Worked problems in binder design: a minibinder against a death-on-curing family toxin

The target is a type II toxin-antitoxin system toxin of the death-on-curing family, from Gammaproteobacteria.
Target sequence: MKFALPTEQQIADLHEHLLARHGGLPGSRIGTSLGAVMGRVQTNLAYQFEDPTVAQVAAFTVYAITVGHPFNDANKRTALTIGDLILLMNDENIIASEYQIELADVIIELAAGNINQDQFMETYIEMLGRDN
Starting binder, the first baseline: LSDFPDSDEDKEQFLKDLIYALIEVVIEIVKPMLKDPSVSAEEAKEFYKRAMKVIKNSFHLSEEEVAEMVKEVEEELQ

Modelled complex:
């Protein structure tokens, strides 16, 4: 892989920080885990994307955490923030503050099943390419 | 259910919490790098500088605002 991903522990730490500021139930949801979600991310990035860009890596990871729902609470907020963290770790600009609430709404639509993976990733990457 | 904001005040707080969370994780990534003798201290410092600059620019923060937020995060992490 030619990009950096946050470790499972770094994602768990980020989730804990978001809970500390927002509130909510700590811990992992029964029947799924962050490790299982991130294992699927690594497999898909290795085998389903031919030479993925950093934007594609971020978009797919946001998608995977949103739909994988590994935590009791704050899954969507954690997914959104992890996308920005991946971009930072790979020396890219993040989603501009003007579009963070719009991104949150798109993540809600994804979680509700109203848009699919391809629609979400296309929207995320387009949003990332807007003026900063 | 939804953990995203639905009012203007909640939207401002949501963005502020996002900034704090990013700063916290960047600091937590950098701290062990600086303590590891096998990792270049310059590499750790360059990552920190680039990450903070991206955060500052993306959220339209002043140098003073970033410095204050970093100070608050560092106090919480102690």
């Amino acid at each position: 892989m030619k990009f950096a991903l946050p470790t499972e522990q770094q994602i768990a730490d980020l989730h804990e920080h978001l809970l500390a500021r927002h509130g909510g139930l700590p811990g992992s949801r029964i029947g799924t885990s962050l490790g299982a979600v991130m294992g699927r991310v690594q497999t898909n990035l290795a085998y389903q994307f031919e030479d993925p860009t950093v934007a594609q890596v971020a978009a797919f990871t946001v998608y995977a955490i949103t739909v994988g729902h590994p935590f009791n609470d704050a899954n969507k907020r954690t997914a959104l923030t992890i996308g920005d963290l991946i971009l930072l770790m790979n020396d890219e600009n993040i989603i501009a503050s003007e579009y963070q609430i719009e991104l949150a709404d798109v993540i809600i639509e994804l979680a509700a099943g109203n848009i699919n993976q391809d629609q979400f990733m296309e929207t995320y990457i387009e949003m990332l390419g807007r003026d900063n | 259910l939804s953990d995203f904001p639905d009012s203007d005040e909640d939207k401002e707080q949501f963005l502020k919490d996002l900034i704090y969370a990013l700063i916290e994780v960047v600091i937590e990534i950098v701290k062990p790098m600086l303590k590891d003798p096998s990792v270049s201290a310059e590499e750790a410092k360059e990552f920190y500088k680039r990450a903070m600059k991206v955060i500052k620019n993306s959220f339209h923060l002043s140098e003073e605002e970033v410095a204050e937020m970093v100070k608050e995060v560092e106090e919480e992490l102690q």
The structures and the binding outcomes below all come from computation; they are plausible model estimates, and nothing here was measured.

V54 sits on the binder's second helix, against L88, N93 and I94 of the target. Does V54I reduce the binder's affinity for the target?

Result: No, predicted affinity seems steady, and the baseline stays as it was. I54 keeps L88 and I94 and trades N93 for D91. The likely reason is that one greasy side chain replaces another of nearly the same size.

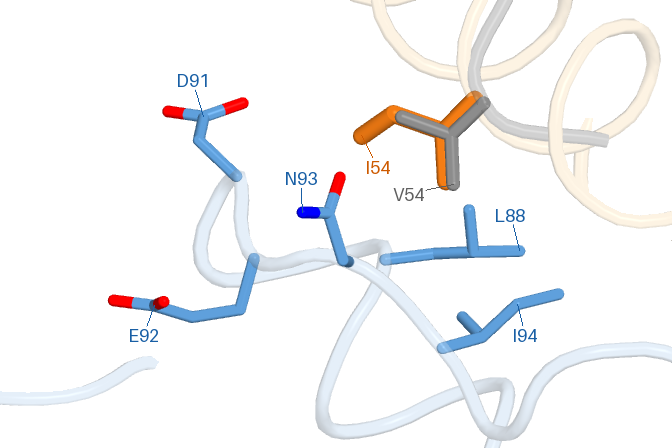
V54I, with the old side chain in gray, the new one in orange and target residues L88, D91, E92, N93 and I94 in blue. Dashes in these pictures mark polar contacts in a single prediction; the text counts only contacts that most of the models share.

L18, on the binder's first helix, lies against L80, T81 and Q100 of the target. True or false: with L18Y, the binder no longer binds the target as well as the baseline.

Result: True, it is predicted to bind less well, so L18 stays. This happens even though Y18 adds contacts: it hydrogen-bonds to D84 and to the backbone of L80, and still packs on T81 and Q100. Elsewhere, the binder's F4 loses its contact with L80. Perhaps the larger, more polar ring fits poorly here, but the contacts alone don't explain the decline.

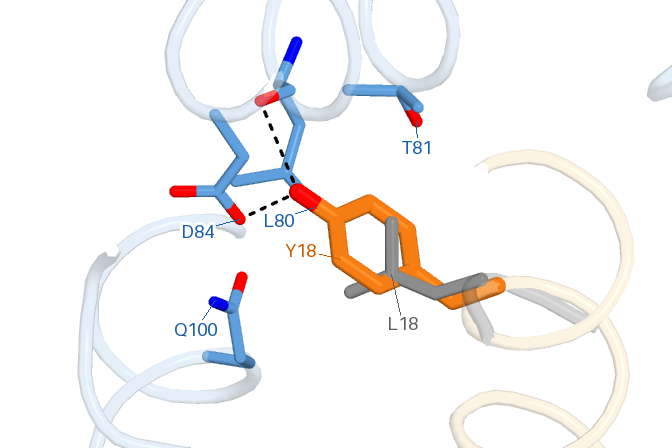
L18Y beside target residues L80, T81, D84 and Q100.

E24, on the first helix, packs on the target's H17 and forms a salt bridge with its R21. N57, on the second helix, has no steady target contact. After E24Q+N57Q, does the binder bind the target more or less avidly?

Result: Apparently neither; predicted binding looks unchanged, and the baseline stands. Q24 has no charge to offer R21, so the salt bridge goes, but it packs on H17 and gains a hydrogen bond to it. Q57 still touches nothing steadily. The new bond may make up for the lost one.

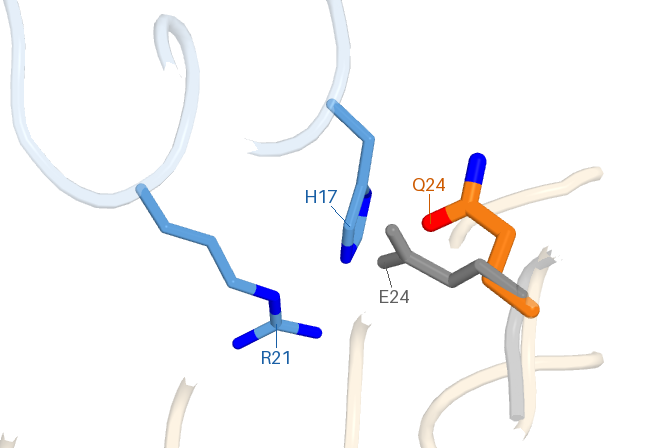
E24Q beside target residues H17 and R21.

Y20 and I29 are both on the first helix. Y20 packs on the target's R21, and I29 on its Q10 and M89. If you tried Y20R+I29V in the binder, what outcome for binding would you anticipate?

Result: A decline, according to the prediction, so neither mutation is kept. R20 still lies along R21 but now sets one positive charge near another. V29 is shorter, loses M89 and only grazes Q10. Either change could plausibly cost affinity, and this design cannot separate them.

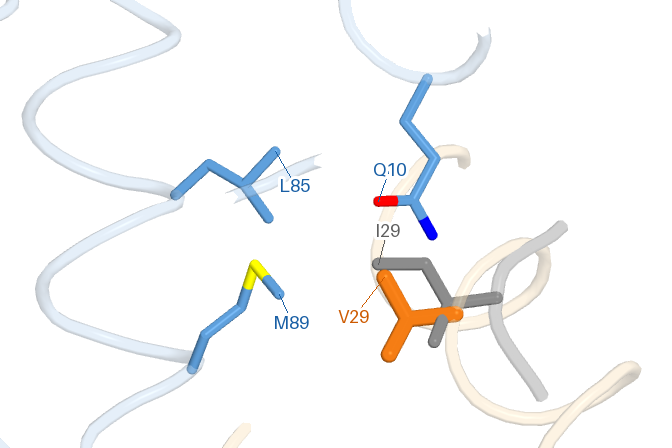
I29V beside target residues Q10, L85 and M89.

L22, on the first helix, packs on T81 and D84 of the target. V73, on the third helix, makes only slight contact with R21. Would L22A+V73K hurt how this binder sticks to the target?

Result: Yes, it's predicted to hurt, and by a large margin; the baseline is unchanged. A22 is too small to keep any steady target contact, while K73 brings a positive charge close to R21. Lost greasy packing and charge repulsion are both reasonable suspects, though the two mutations were not tried apart.

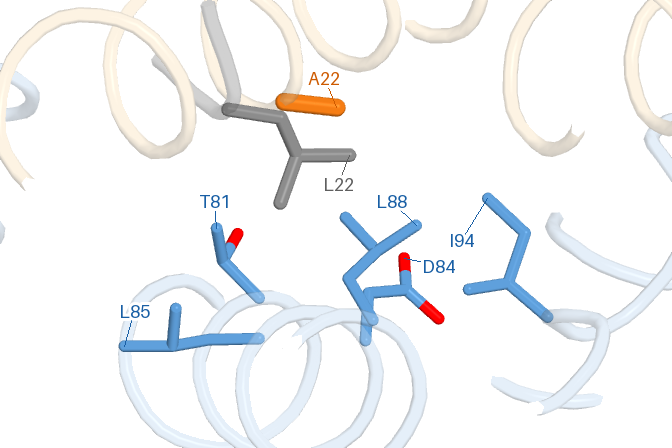
L22A beside target residues T81, D84, L85, L88 and I94.

In the baseline, E24 still packs on the target's H17 and pairs with R21. I would like to ask, if you don't mind, whether E24F is bad news for the binding of the binder.

Result: No, it's good news: predicted binding improves, and F24 is carried forward. The ring packs on D13 and H17. R21 is not left without a partner, since the binder's D17 now forms a salt bridge with it, alongside the one E76 already had. An aromatic side chain probably uses this spot better than a charged one, and as the only mutation it earns the credit.

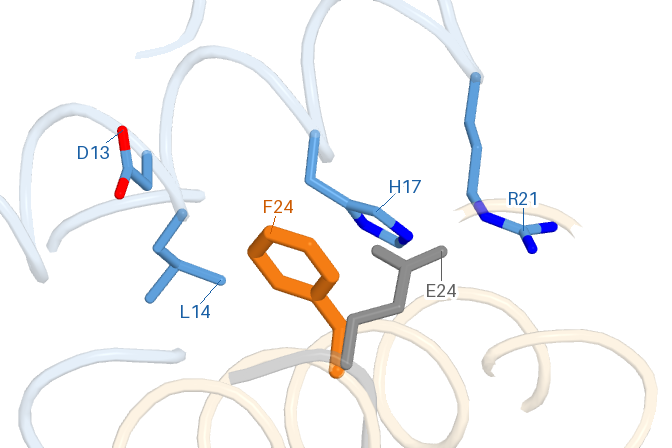
E24F beside target residues D13, L14, H17 and R21.

With F24 in place, V25 on the first helix packs on the target's L85, and F47 on the second helix packs on M89. Does V25S+F47W reduce the binder's affinity for the target?

Result: No, predicted affinity seems to increase again, and both mutations join F24 in the baseline. S25 still touches L85. W47 packs on L88 as well as M89 and hydrogen-bonds to the backbone of L88. The wider tryptophan, greasy but able to hydrogen-bond, is a likely contributor, yet the pair was tested only together.

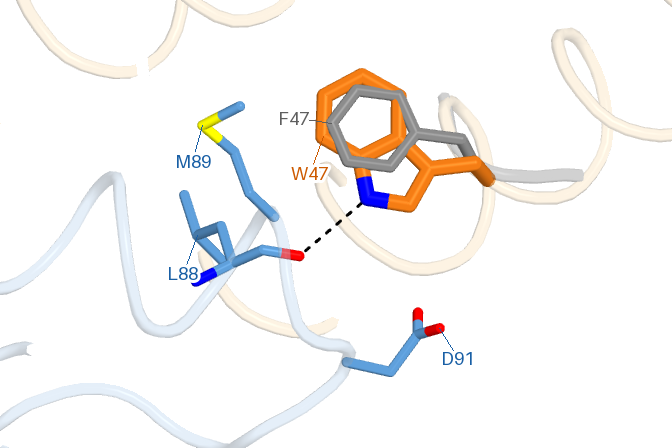
F47W beside target residues L88, M89 and D91.

L1 is in the loop at the start of the binder, where it makes only slight contact with the target's D73. True or false: with L1D, the binder no longer binds the target as well as the baseline.

Result: False; it is predicted to bind just as well, and L1 stays. D1 hydrogen-bonds to the target's H69 but puts its negative charge near that of D73. Nearby, the binder's D3 gains a salt bridge with K76, while S2 loses A74. These gains and losses may roughly cancel.

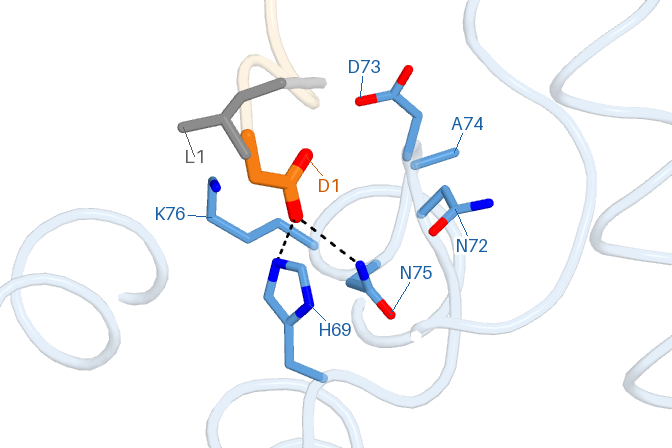
L1D beside target residues H69, N72, D73, A74, N75 and K76.

F4, in the loop before the first helix, packs on the target's K76, R77, A104, I107 and I108. R50, on the second helix, forms a salt bridge with D91. After F4M+R50K, does the binder bind the target more or less avidly?

Result: Apparently neither; predicted binding is about level, and the baseline stays. M4 keeps all of F4's partners except R77. K50 carries the same charge as R50 but now only brushes D91. Methionine is also long and greasy, which may be why it can stand in for the ring.

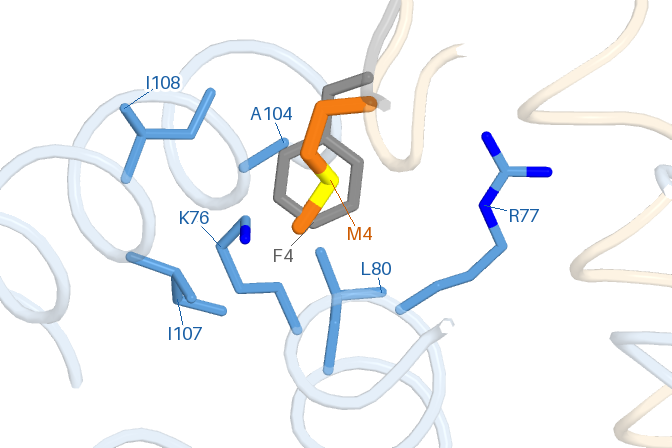
F4M beside target residues K76, R77, L80, A104, I107 and I108.

L18 returns, still packed on the target's L80, T81 and Q100. It is joined by A51, on the second helix, which makes only slight contact with L88. If you tried L18T+A51S in the binder, what outcome for binding would you anticipate?

Result: Essentially no change is predicted, and the baseline holds. T18 keeps only faint contact with T81 and Q100, and S51 touches L88 as lightly as A51 did. The binder's F59 now reaches Q100, which may offset part of the loss at 18.

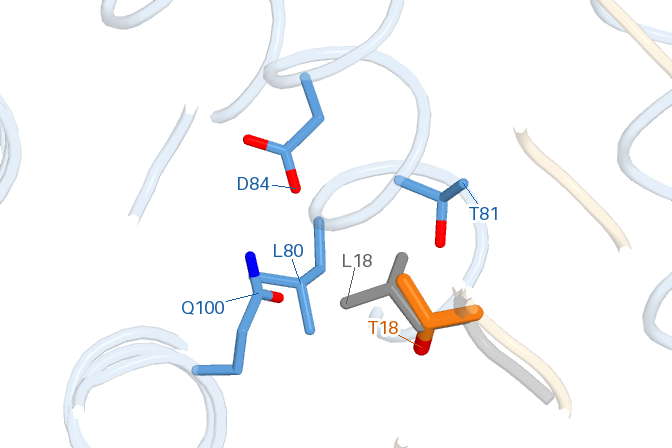
L18T beside target residues L80, T81, D84 and Q100.

F4 packs on the target's K76, R77, A104, I107 and I108, and Y20 packs on R21. Would F4M+Y20V hurt how this binder sticks to the target?

Result: No, likely no real effect, so the baseline is kept. M4 holds K76, A104 and I108 but gives up R77 and I107. V20 still packs on R21, and the binder's E72 gains a salt bridge with that same arginine. An uncharged side chain at 20 seems compatible with R21, even without a ring.

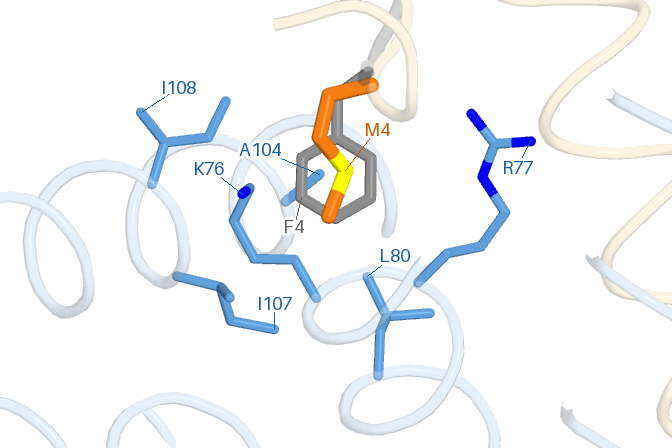
F4M beside target residues K76, R77, L80, A104, I107 and I108.

I55 and S58 share the second helix. I55 packs on the target's L88. S58 packs on I94, its side chain hydrogen-bonds to the backbone of I95, and its own backbone hydrogen-bonds to S97. I would like to ask, if you don't mind, whether I55A+S58T is bad news for the binding of the binder.

Result: No, it's neither good nor bad as predicted, and the baseline remains. A55 has no steady target contact. T58 loses the bond to I95 but keeps I94, a backbone hydrogen bond to S97 and new packing on A96. I55's single contact may simply be worth little.

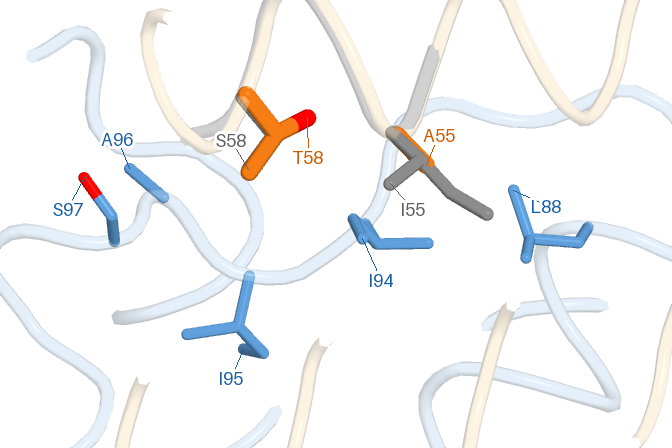
I55A and S58T beside target residues L88, I94, I95, A96 and S97.

F4 packs on K76, R77, A104, I107 and I108 of the target. E28, on the first helix, holds its negative charge close to that of D13. Does F4M+E28L reduce the binder's affinity for the target?

Result: No, predicted affinity seems steady, and neither mutation is kept. M4 again loses only R77. L28 removes the clash of charges and packs on D13, but F24 loses its contact with L14. Relieving the repulsion brings no visible gain, perhaps because a greasy side chain has little to gain from an aspartate.

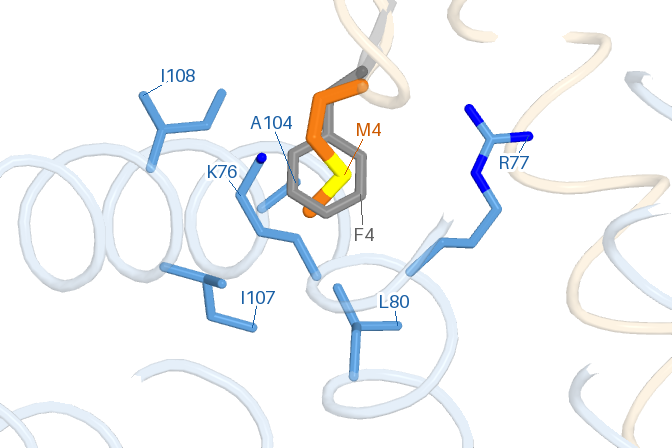
F4M beside target residues K76, R77, L80, A104, I107 and I108.

E28 is near the target's D13, as before. S58 packs on I94, with its side chain bonded to the backbone of I95 and its backbone bonded to S97. True or false: with E28L+S58A, the binder no longer binds the target as well as the baseline.

Result: False; it is predicted to bind just as well, and the baseline stands. L28 packs on D13. A58 cannot make the side-chain bond to I95, but it keeps I94 and the backbone hydrogen bonds to S97. Those surviving contacts may be what matters at 58.

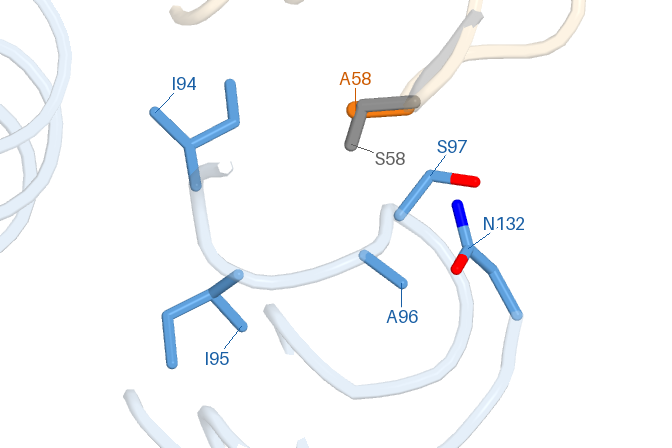
S58A beside target residues I94, I95, A96, S97 and N132.

A51, on the second helix, grazes the target's L88. After A51S alone, does the binder bind the target more or less avidly?

Result: Apparently neither; predicted binding looks unchanged, and A51 stays. S51 grazes L88 in the same way. The swap is small and the contact was slight to begin with, so little was at stake.

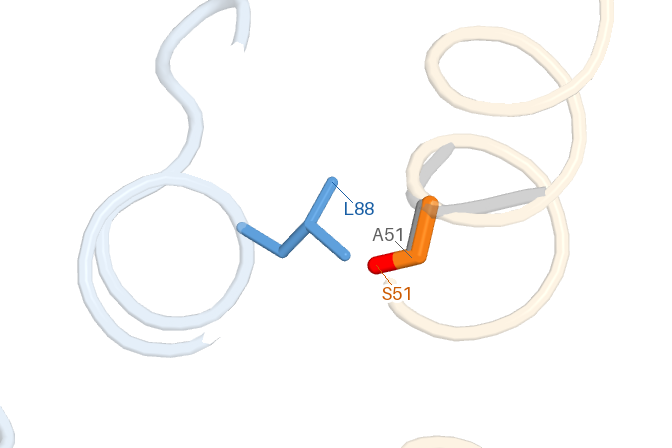
A51S beside target residue L88.

L18 packs on the target's L80, T81 and Q100. If you tried L18T by itself in the binder, what outcome for binding would you anticipate?

Result: Essentially no change, by prediction, and L18 is retained. T18 gives up all three packing contacts and hydrogen-bonds to R77 instead. Elsewhere, the binder's P5 gains I101 and F59 gains Q100. The new bond and these small shifts may cover the lost packing.

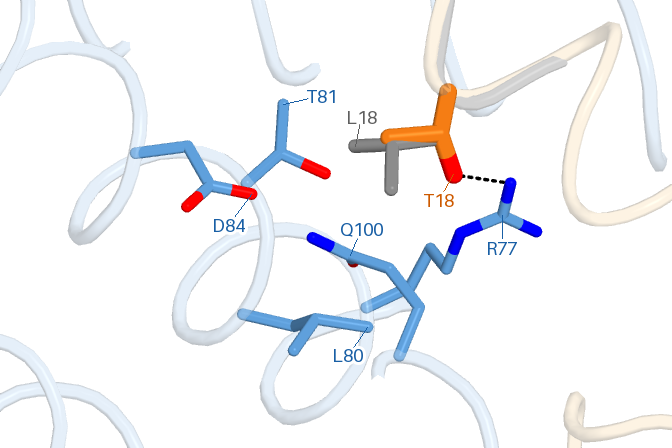
L18T beside target residues R77, L80, T81, D84 and Q100.

The best design overall is the start with E24F+V25S+F47W, predicted to bind better than the start.
Best design: LSDFPDSDEDKEQFLKDLIYALIFSVIEIVKPMLKDPSVSAEEAKEWYKRAMKVIKNSFHLSEEEVAEMVKEVEEELQ

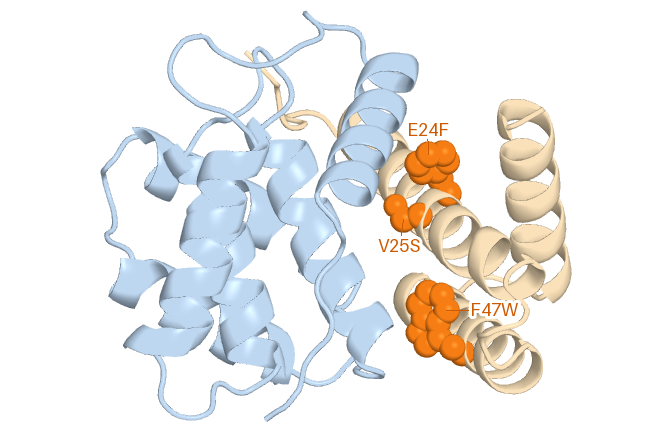
The whole final complex, with the target in pale blue, the binder in pale orange and the side chains that differ from the start as orange spheres.

What does this target want from a binder? The predictions favor a greasy first helix. Position 24 has the clearest lesson: phenylalanine against D13, L14 and H17 beats glutamate, while glutamine, tried with N57Q, only matches it. Position 22 should probably stay a large greasy residue facing T81, D84, L85 and L88, since the steepest decline came with L22A, though V73K was present too. Position 18 accepts leucine or threonine but not tyrosine, so added bulk there is a risk. At position 4, phenylalanine and methionine both seem to serve against K76, A104 and I108.

On the second helix, tryptophan at 47 beside L88 and M89 is favored, with serine at 25, but only as a pair. Position 58 tolerates serine, threonine or alanine, all of which keep I94 and a backbone hydrogen bond to S97. Around R21, negative partners such as D17 and E76 make sense. New positive charges there are best avoided: Y20R and V73K each appeared in a design that declined, though never alone. Lastly, a longer list of contacts is no guarantee, as L18Y shows.